Biochemist: The target is a PIN domain-containing protein from the Bacteroidota/Chlorobiota group: MTVLLDTNVLIDAAVVSRSYHGTAVRLIAAAERDTIDGLVAPTSIATCWYVAHEREDTDPRPLFDLLADVMRLAPMGRSPLRKALQNPGTDDFEDSYLAAAGTSASASAIATRNESDFVSTTLTPYHPLDLVEMLDE

The starting binder is a nanobody, numbered sequentially rather than by an antibody scheme: QLQLVESGGGLVQAGGSMRLSCAASGTIANTIMGWHRQAPGKQRELVAKILGRLAYYDDSVKGRFTISRDNTKNTVYLQMNSLKVEDTAVYYCAAEGLPGNEPAYWGQGTQVTVSS

Computed backbone of the complex, before any changes:
């Protein structure tokens, strides 16, 4: 299964005090074990840097080094951009572009704590807790 | 049930080094493992935790402590360097359960005493 990780899942993995930190780390470990084909977007990495480093005084570079080894990067080129403009799927353009990039990289699912934000996209939204439990079955 | 047994604690002079070990009764490959400590009169606090290659450290130990694991031995380690008197505590090994980010299994603890 090819799963796109939402931006907030990366932030959860980076910041140990977050309630879903352990769950987010388990999803990345599932990608490390090849239980899922994990995808992250370049825009999510940039936002994770800002939130973790600038807002939470936390260095996310060890996480990014791991992501570079074990995750695919969803290409955010021209084709996904045009698809997001034509068929947004969400009220937030950044989320629409993210979803289109994930779809173009063969994602069928998105791990997100905000499932309702993605119900009109081509990606099936899963809460991270539900996804971890599915993968352990 | 997963059982955890710590070893390696004892007395060490400030500036010294010590290595703690935690042997698990079963596989830890898919388990978030951690070290916590409790100083006299204080609450238990997270020191470090690890899953896969991803490790997290409390700010007070960054650069001095290293958490590692050997999945073939079901063992987690804490290498403690440049020890300070304030590192004196009982150190506990912990394993997090599903689906949470909270410890579900604890070891008995091992005393680390750093003398000046």
């Amino acid at each position: 299964m090819t799963v796109l990780l939402d931006t907030n899942v990366l932030i959860d993995a980076a910041v140990v005090s977050r309630s879903y930190h352990g769950t987010a780390v388990r999803l990345i470990a599932a990608a490390e074990r090849d239980t899922i084909d994990g995808l992250v977007a370049p825009t999510s990495i940039a936002t994770c840097w800002y939130v973790a480093h600038e807002r939470e005084d936390t260095d996310p570079r060890p996480l990014f080094d791991l992501l570079a080894d074990v995750m695919r990067l969803a290409p955010m080129g021209r084709s996904p951009l045009r698809k997001a403009l034509q068929n947004p799927g969400t009220d937030d353009f950044e989320d629409s572009y993210l979803a289109a990039a994930g779809t173009s990289a063969s994602a069928s699912a998105i791990a997100t704590r905000n499932e309702s934000d993605f119900v009109s996209t081509t990606l099936t939204p899963y809460h991270p807790l539900d996804l971890v439990e599915m993968l352990d079955e | 049930q997963l059982q955890l047994v710590e070893s390696g604690g004892g007395l060490v002079q400030a500036g010294g080094s010590m290595r703690l070990s935690c042997a698990a009764s079963g596989t830890i490959a898919n388990t978030i493992m951690g070290w916590h400590r409790q100083a006299p009169g204080k609450q238990r606090e997270l020191v470090a935790k690890i899953l896969g290659r991803l490790a997290y450290y409390d700010d007070s130990v960054k650069g001095r402590f290293t958490i590692s694991r050997d999945n073939t031995k079901n063992t987690v380690y804490l290498q403690m360097n440049s020890l300070k008197v304030e590192d004196t505590a009982v150190y506990y090994c912990a394993a997090e359960g599903l689906p949470g980010n909270e410890p579900a299994y604890w070891g008995q603890g091992t005393q680390v005493t750093v003398s000046s």

Where does it sit?

Structural biologist: On a mostly helical surface, where the target's hydrophobic V25, A29, L63 and L66 lie among charged R26, E32, R33 and D69, beside a loop running from V16 to Y20. All the structures and binding changes here are computed, not measured.

Biochemist: Is binding up, down or flat after I32H+R53W?

Structural biologist: Predicted to be far down. Binder I32 in CDR1 rests against target G22, V25 and R26, while R53 in CDR2 forms a salt bridge with target D69. The mutant has no reliable placement. Tryptophan cannot keep that charge pair and histidine is more polar than isoleucine, so either could be responsible.

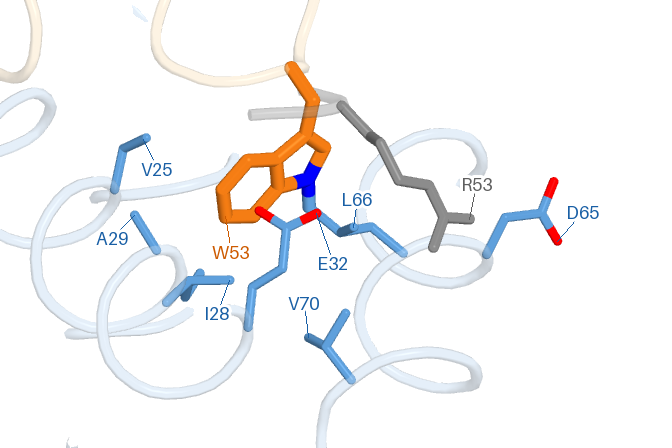
R53W is shown with the old side chain gray, the new one orange, and target residues including E32, D65 and L66 blue. Dashes in these pictures mark polar contacts in a single prediction; the text counts only contacts that most of the models share.

Biochemist: Does R53N+N101Y compromise binding relative to the starting design?

Structural biologist: Yes, severely, in the prediction. Asparagine is shorter than arginine and has no charge to offer target D69. Tyrosine replaces a CDR3 residue that hydrogen-bonds to the backbone of target R18. No dependable pose shows which matters more.

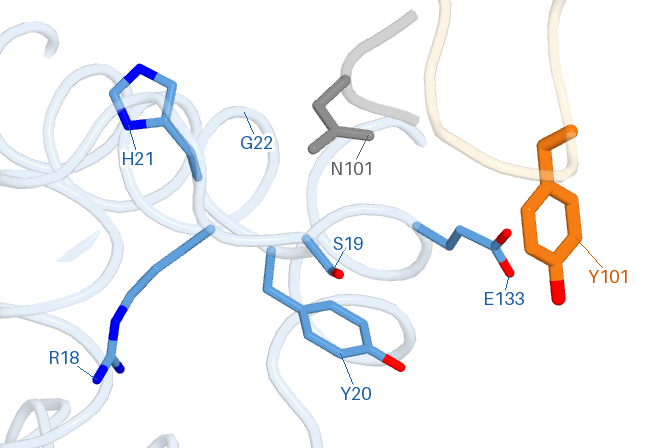
N101Y, laid onto the earlier design's pose, is shown beside target R18 through G22.

Biochemist: What is the expected outcome of N30V+G97E?

Structural biologist: Probably much weaker binding. Binder N30 hydrogen-bonds to target R33, which a valine side chain cannot do. Binder G97 bonds to target R26 through its backbone, and glutamate might distort that geometry despite its complementary charge. Where the mutant sits is uncertain.

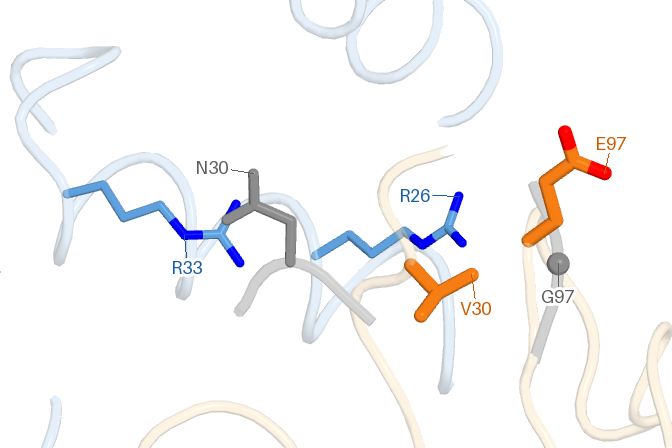
G97E and N30V are shown with target R26 and R33.

Biochemist: Does E96D+N101F leave affinity intact?

Structural biologist: No, predicted affinity drops. Binder E96 also meets target R26 through its backbone, so the effect of shortening its side chain is unclear. Phenylalanine may forfeit the hydrogen bond to target R18, though the new contacts are unresolved.

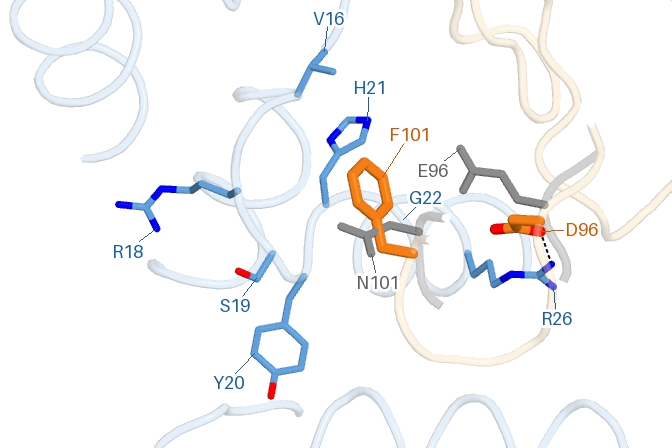
N101F and E96D are shown with target residues including R18, Y20 and R26.

Biochemist: Up, down or flat after E96W+P99E?

Structural biologist: Down, as modelled, with no settled pose. Binder P99 lies against target L129, and its backbone bonds to target T23. Glutamate would loosen the loop and put charge beside a leucine, while tryptophan adds considerable bulk.

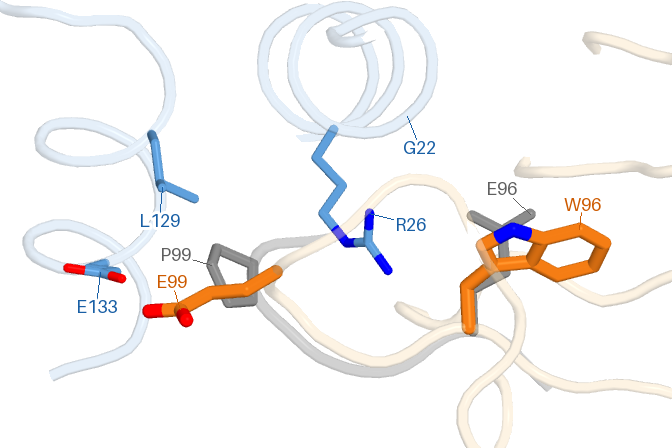
P99E and E96W are shown with target G22, R26, L129 and E133.

Biochemist: Does L51D+G52N compromise binding?

Structural biologist: Yes, the predicted loss is large, so the starting design remains the current lead. Binder L51 covers target V25, R26 and A29, and G52 only grazes target E32. The mutant cannot be placed reliably, but burying aspartate against valine and alanine is plausibly costly.

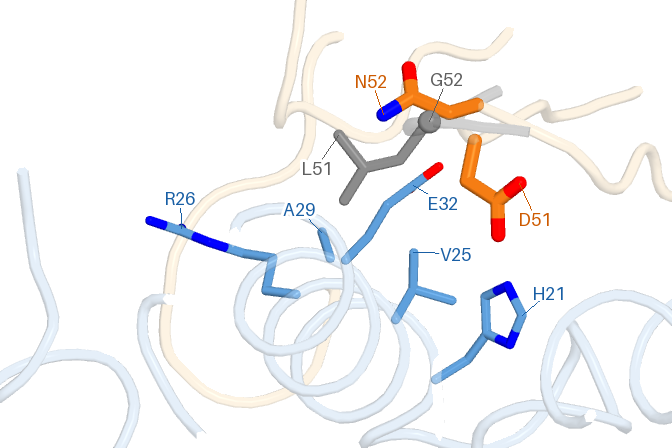
L51D and G52N are shown with target residues including V25, A29 and E32.

Biochemist: What should we expect from G52S+Y56F?

Structural biologist: Probably improved binding, and this becomes the current lead. Serine adds a hydrogen bond to target E32. Phenylalanine gives up tyrosine's bond to the backbone of target A13, but stays against target H21 and V25 and now meets V16. Elsewhere, binder R53 gains a bond to the backbone of target D65, and binder L54 leaves target V25. Neither mutation can take the credit alone.

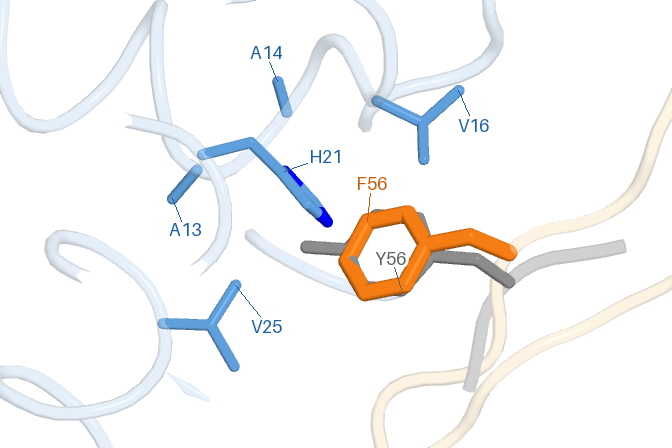
Y56F is shown with target A13, A14, V16, H21 and V25.

Biochemist: Does R53H+L98E leave that lead's affinity intact?

Structural biologist: No, computed affinity falls sharply, and no convincing pose emerges. In the lead, binder R53 pairs with both D65 and D69 of the target, a job poorly suited to short, mostly neutral histidine. Binder L98 leans on target R26, and offering that arginine a glutamate does not rescue the mutant.

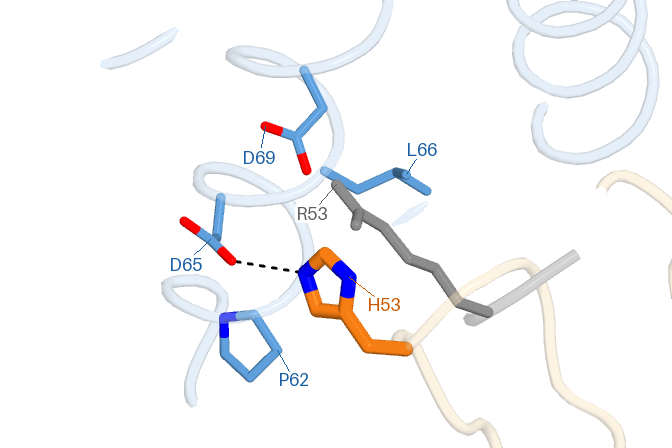
R53H is shown with target P62, D65, L66 and D69.

Biochemist: And R53H+F56E: up, down or flat?

Structural biologist: Far down in the prediction, again without a trustworthy placement. Besides endangering the same salt bridges, it puts a carboxylate where the binder's ring meets target V16, H21 and V25, a largely nonpolar patch that probably accommodates charge poorly.

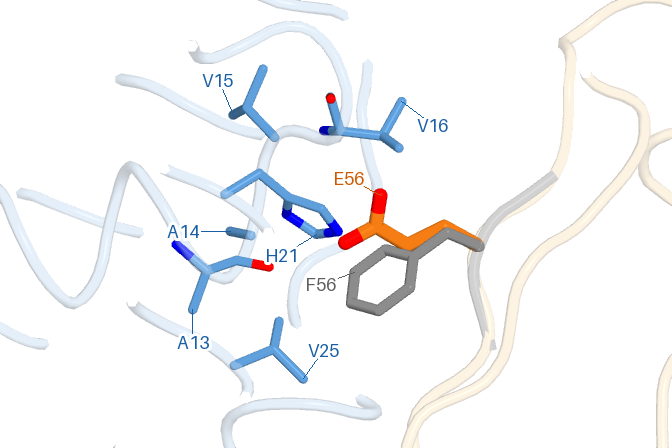
F56E, laid onto the earlier design's pose, is shown with target residues including V16, H21 and V25.

Biochemist: Does A29I+N30S compromise binding relative to the current lead?

Structural biologist: No, it is a predicted improvement, and both mutations carry forward. Binder A29 has no consistent contact, whereas isoleucine reaches target R33. Serine loses the hydrogen bond to that arginine and only brushes it, and binder R53 loses its bonds to target D65. The new nonpolar contact may outweigh those losses.

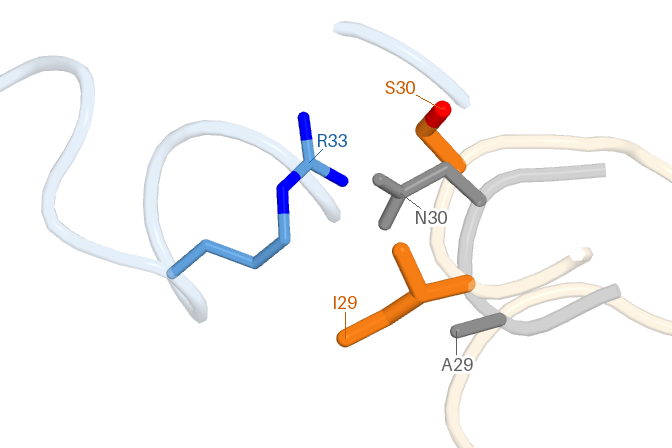
N30S and A29I are shown with target R33.

Biochemist: What is the expected outcome of I29F+E96D?

Structural biologist: Probably greatly diminished binding. Yet phenylalanine still touches target R33, and aspartate keeps the backbone bond to target R26. Binder I32 does lose contact with target R26, but the contacts hardly explain so large a drop.

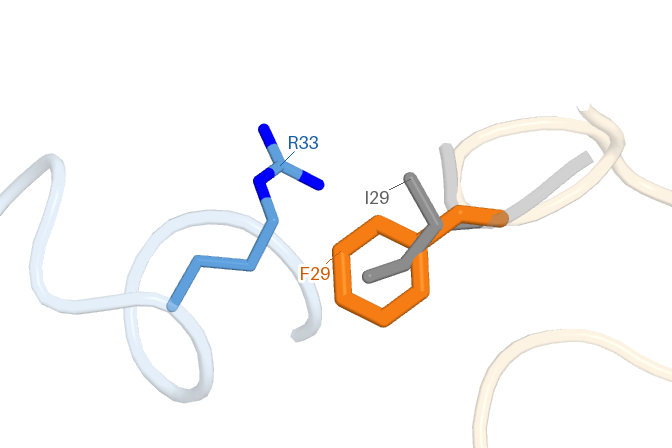
I29F is shown with target R33.

Biochemist: Is affinity intact after L51I+N101F?

Structural biologist: No, modelled affinity drops steeply, and the pose is uncertain. Isoleucine branches closer to the backbone than leucine and may fit target V25, R26 and A29 less well. But binder N101 bonds to the backbone of target R18 and G22 in this lead, so phenylalanine could equally be the cause.

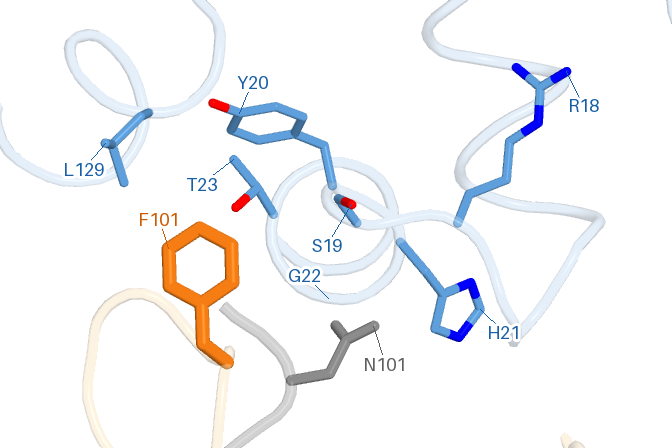
N101F is shown with target R18 through T23 and L129.

Biochemist: Is binding up, down or flat with I32L+S52T?

Structural biologist: Up, by prediction, making this the current lead. Threonine keeps the hydrogen bond to target E32 and adds contact with target A29, plausibly through its extra methyl group. Leucine only skims target H21, G22 and R26, where isoleucine sits firmly against the latter two. That points toward threonine, although its effect is not isolated.

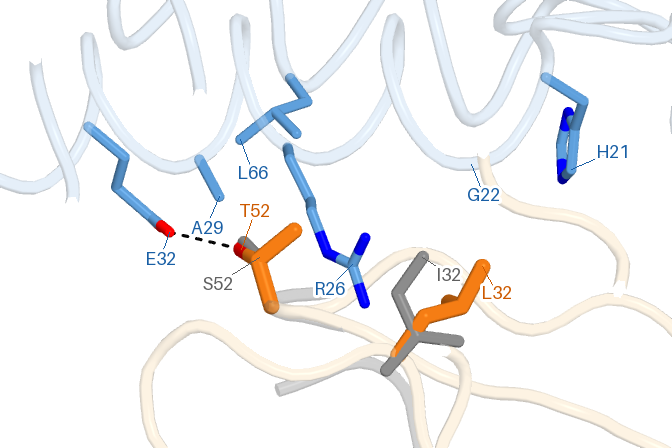
S52T and I32L are shown with target residues including G22, R26, A29 and E32.

Biochemist: Does F56A+G97Y compromise binding?

Structural biologist: Yes, heavily, as computed. Alanine removes the ring covering target V16, H21 and V25. Binder G97 sits lightly against target R26, and tyrosine might crowd or strain that loop. With no firm pose, both explanations are inferences.

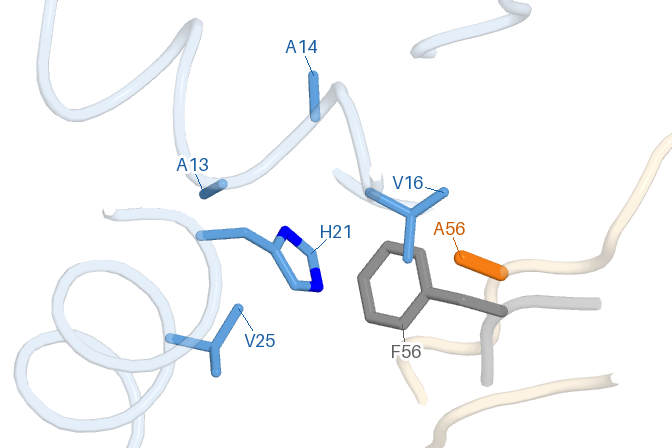
F56A is shown with target residues including V16, H21 and V25.

Biochemist: What is expected of S30F+R53Y?

Structural biologist: Probably much poorer binding, with no clear placement. Binder S30 makes only glancing contact with target R26, R33 and D136, and phenylalanine may not fit there. Tyrosine might still lie against target L66, but cannot replace the salt bridge to target D69.

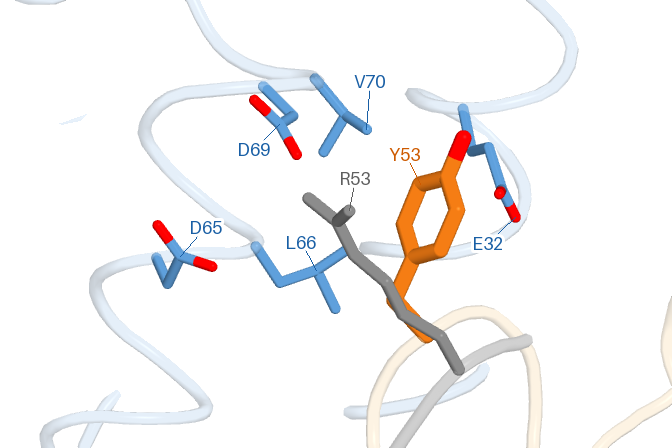
R53Y is shown with target residues including D65, L66 and D69.

Biochemist: Which design is best overall?

Structural biologist: The one carrying A29I+N30S+I32L+G52T+Y56F. It is predicted to bind far better than the start, with moderate confidence in its interface: QLQLVESGGGLVQAGGSMRLSCAASGTIISTLMGWHRQAPGKQRELVAKILTRLAFYDDSVKGRFTISRDNTKNTVYLQMNSLKVEDTAVYYCAAEGLPGNEPAYWGQGTQVTVSS

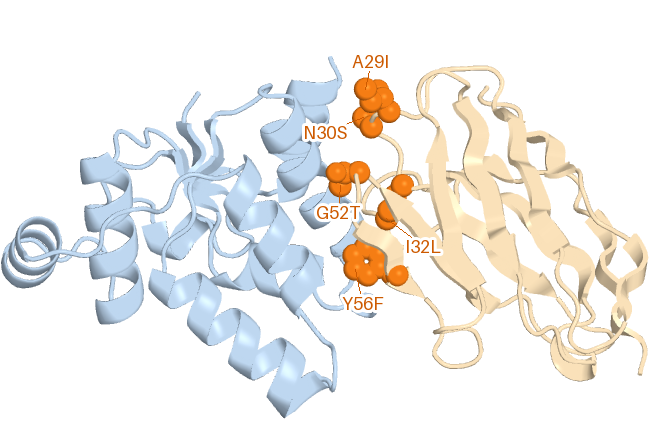
The final complex is shown with the target pale blue, the binder pale orange, and side chains that differ from the start as orange spheres.

Biochemist: So what does this target want from a binder?

Structural biologist: The predictions favor a hydrophobic CDR2 with polar anchors. Binder L51 covers target V25, R26 and A29, binder L54 meets target L63 and L66, and binder F56 lies against target V16, H21 and V25. A small hydroxyl side chain at binder position 52 suits target E32, and arginine at 53 suits target D69.

In CDR1, they favor isoleucine at 29 against target R33, alongside serine at 30. In CDR3, they favor the starting residues: E96 bonding through its backbone to target R26, glycine at 97, L98 and P99 against target L129, and N101 bonding to the backbone of target R18.

They argue against acidic residues at binder positions 51, 56, 98 and 99, larger side chains at 97, aromatics at 101, and replacing R53. Each warning comes from paired mutations, so the blame on any single position is an inference.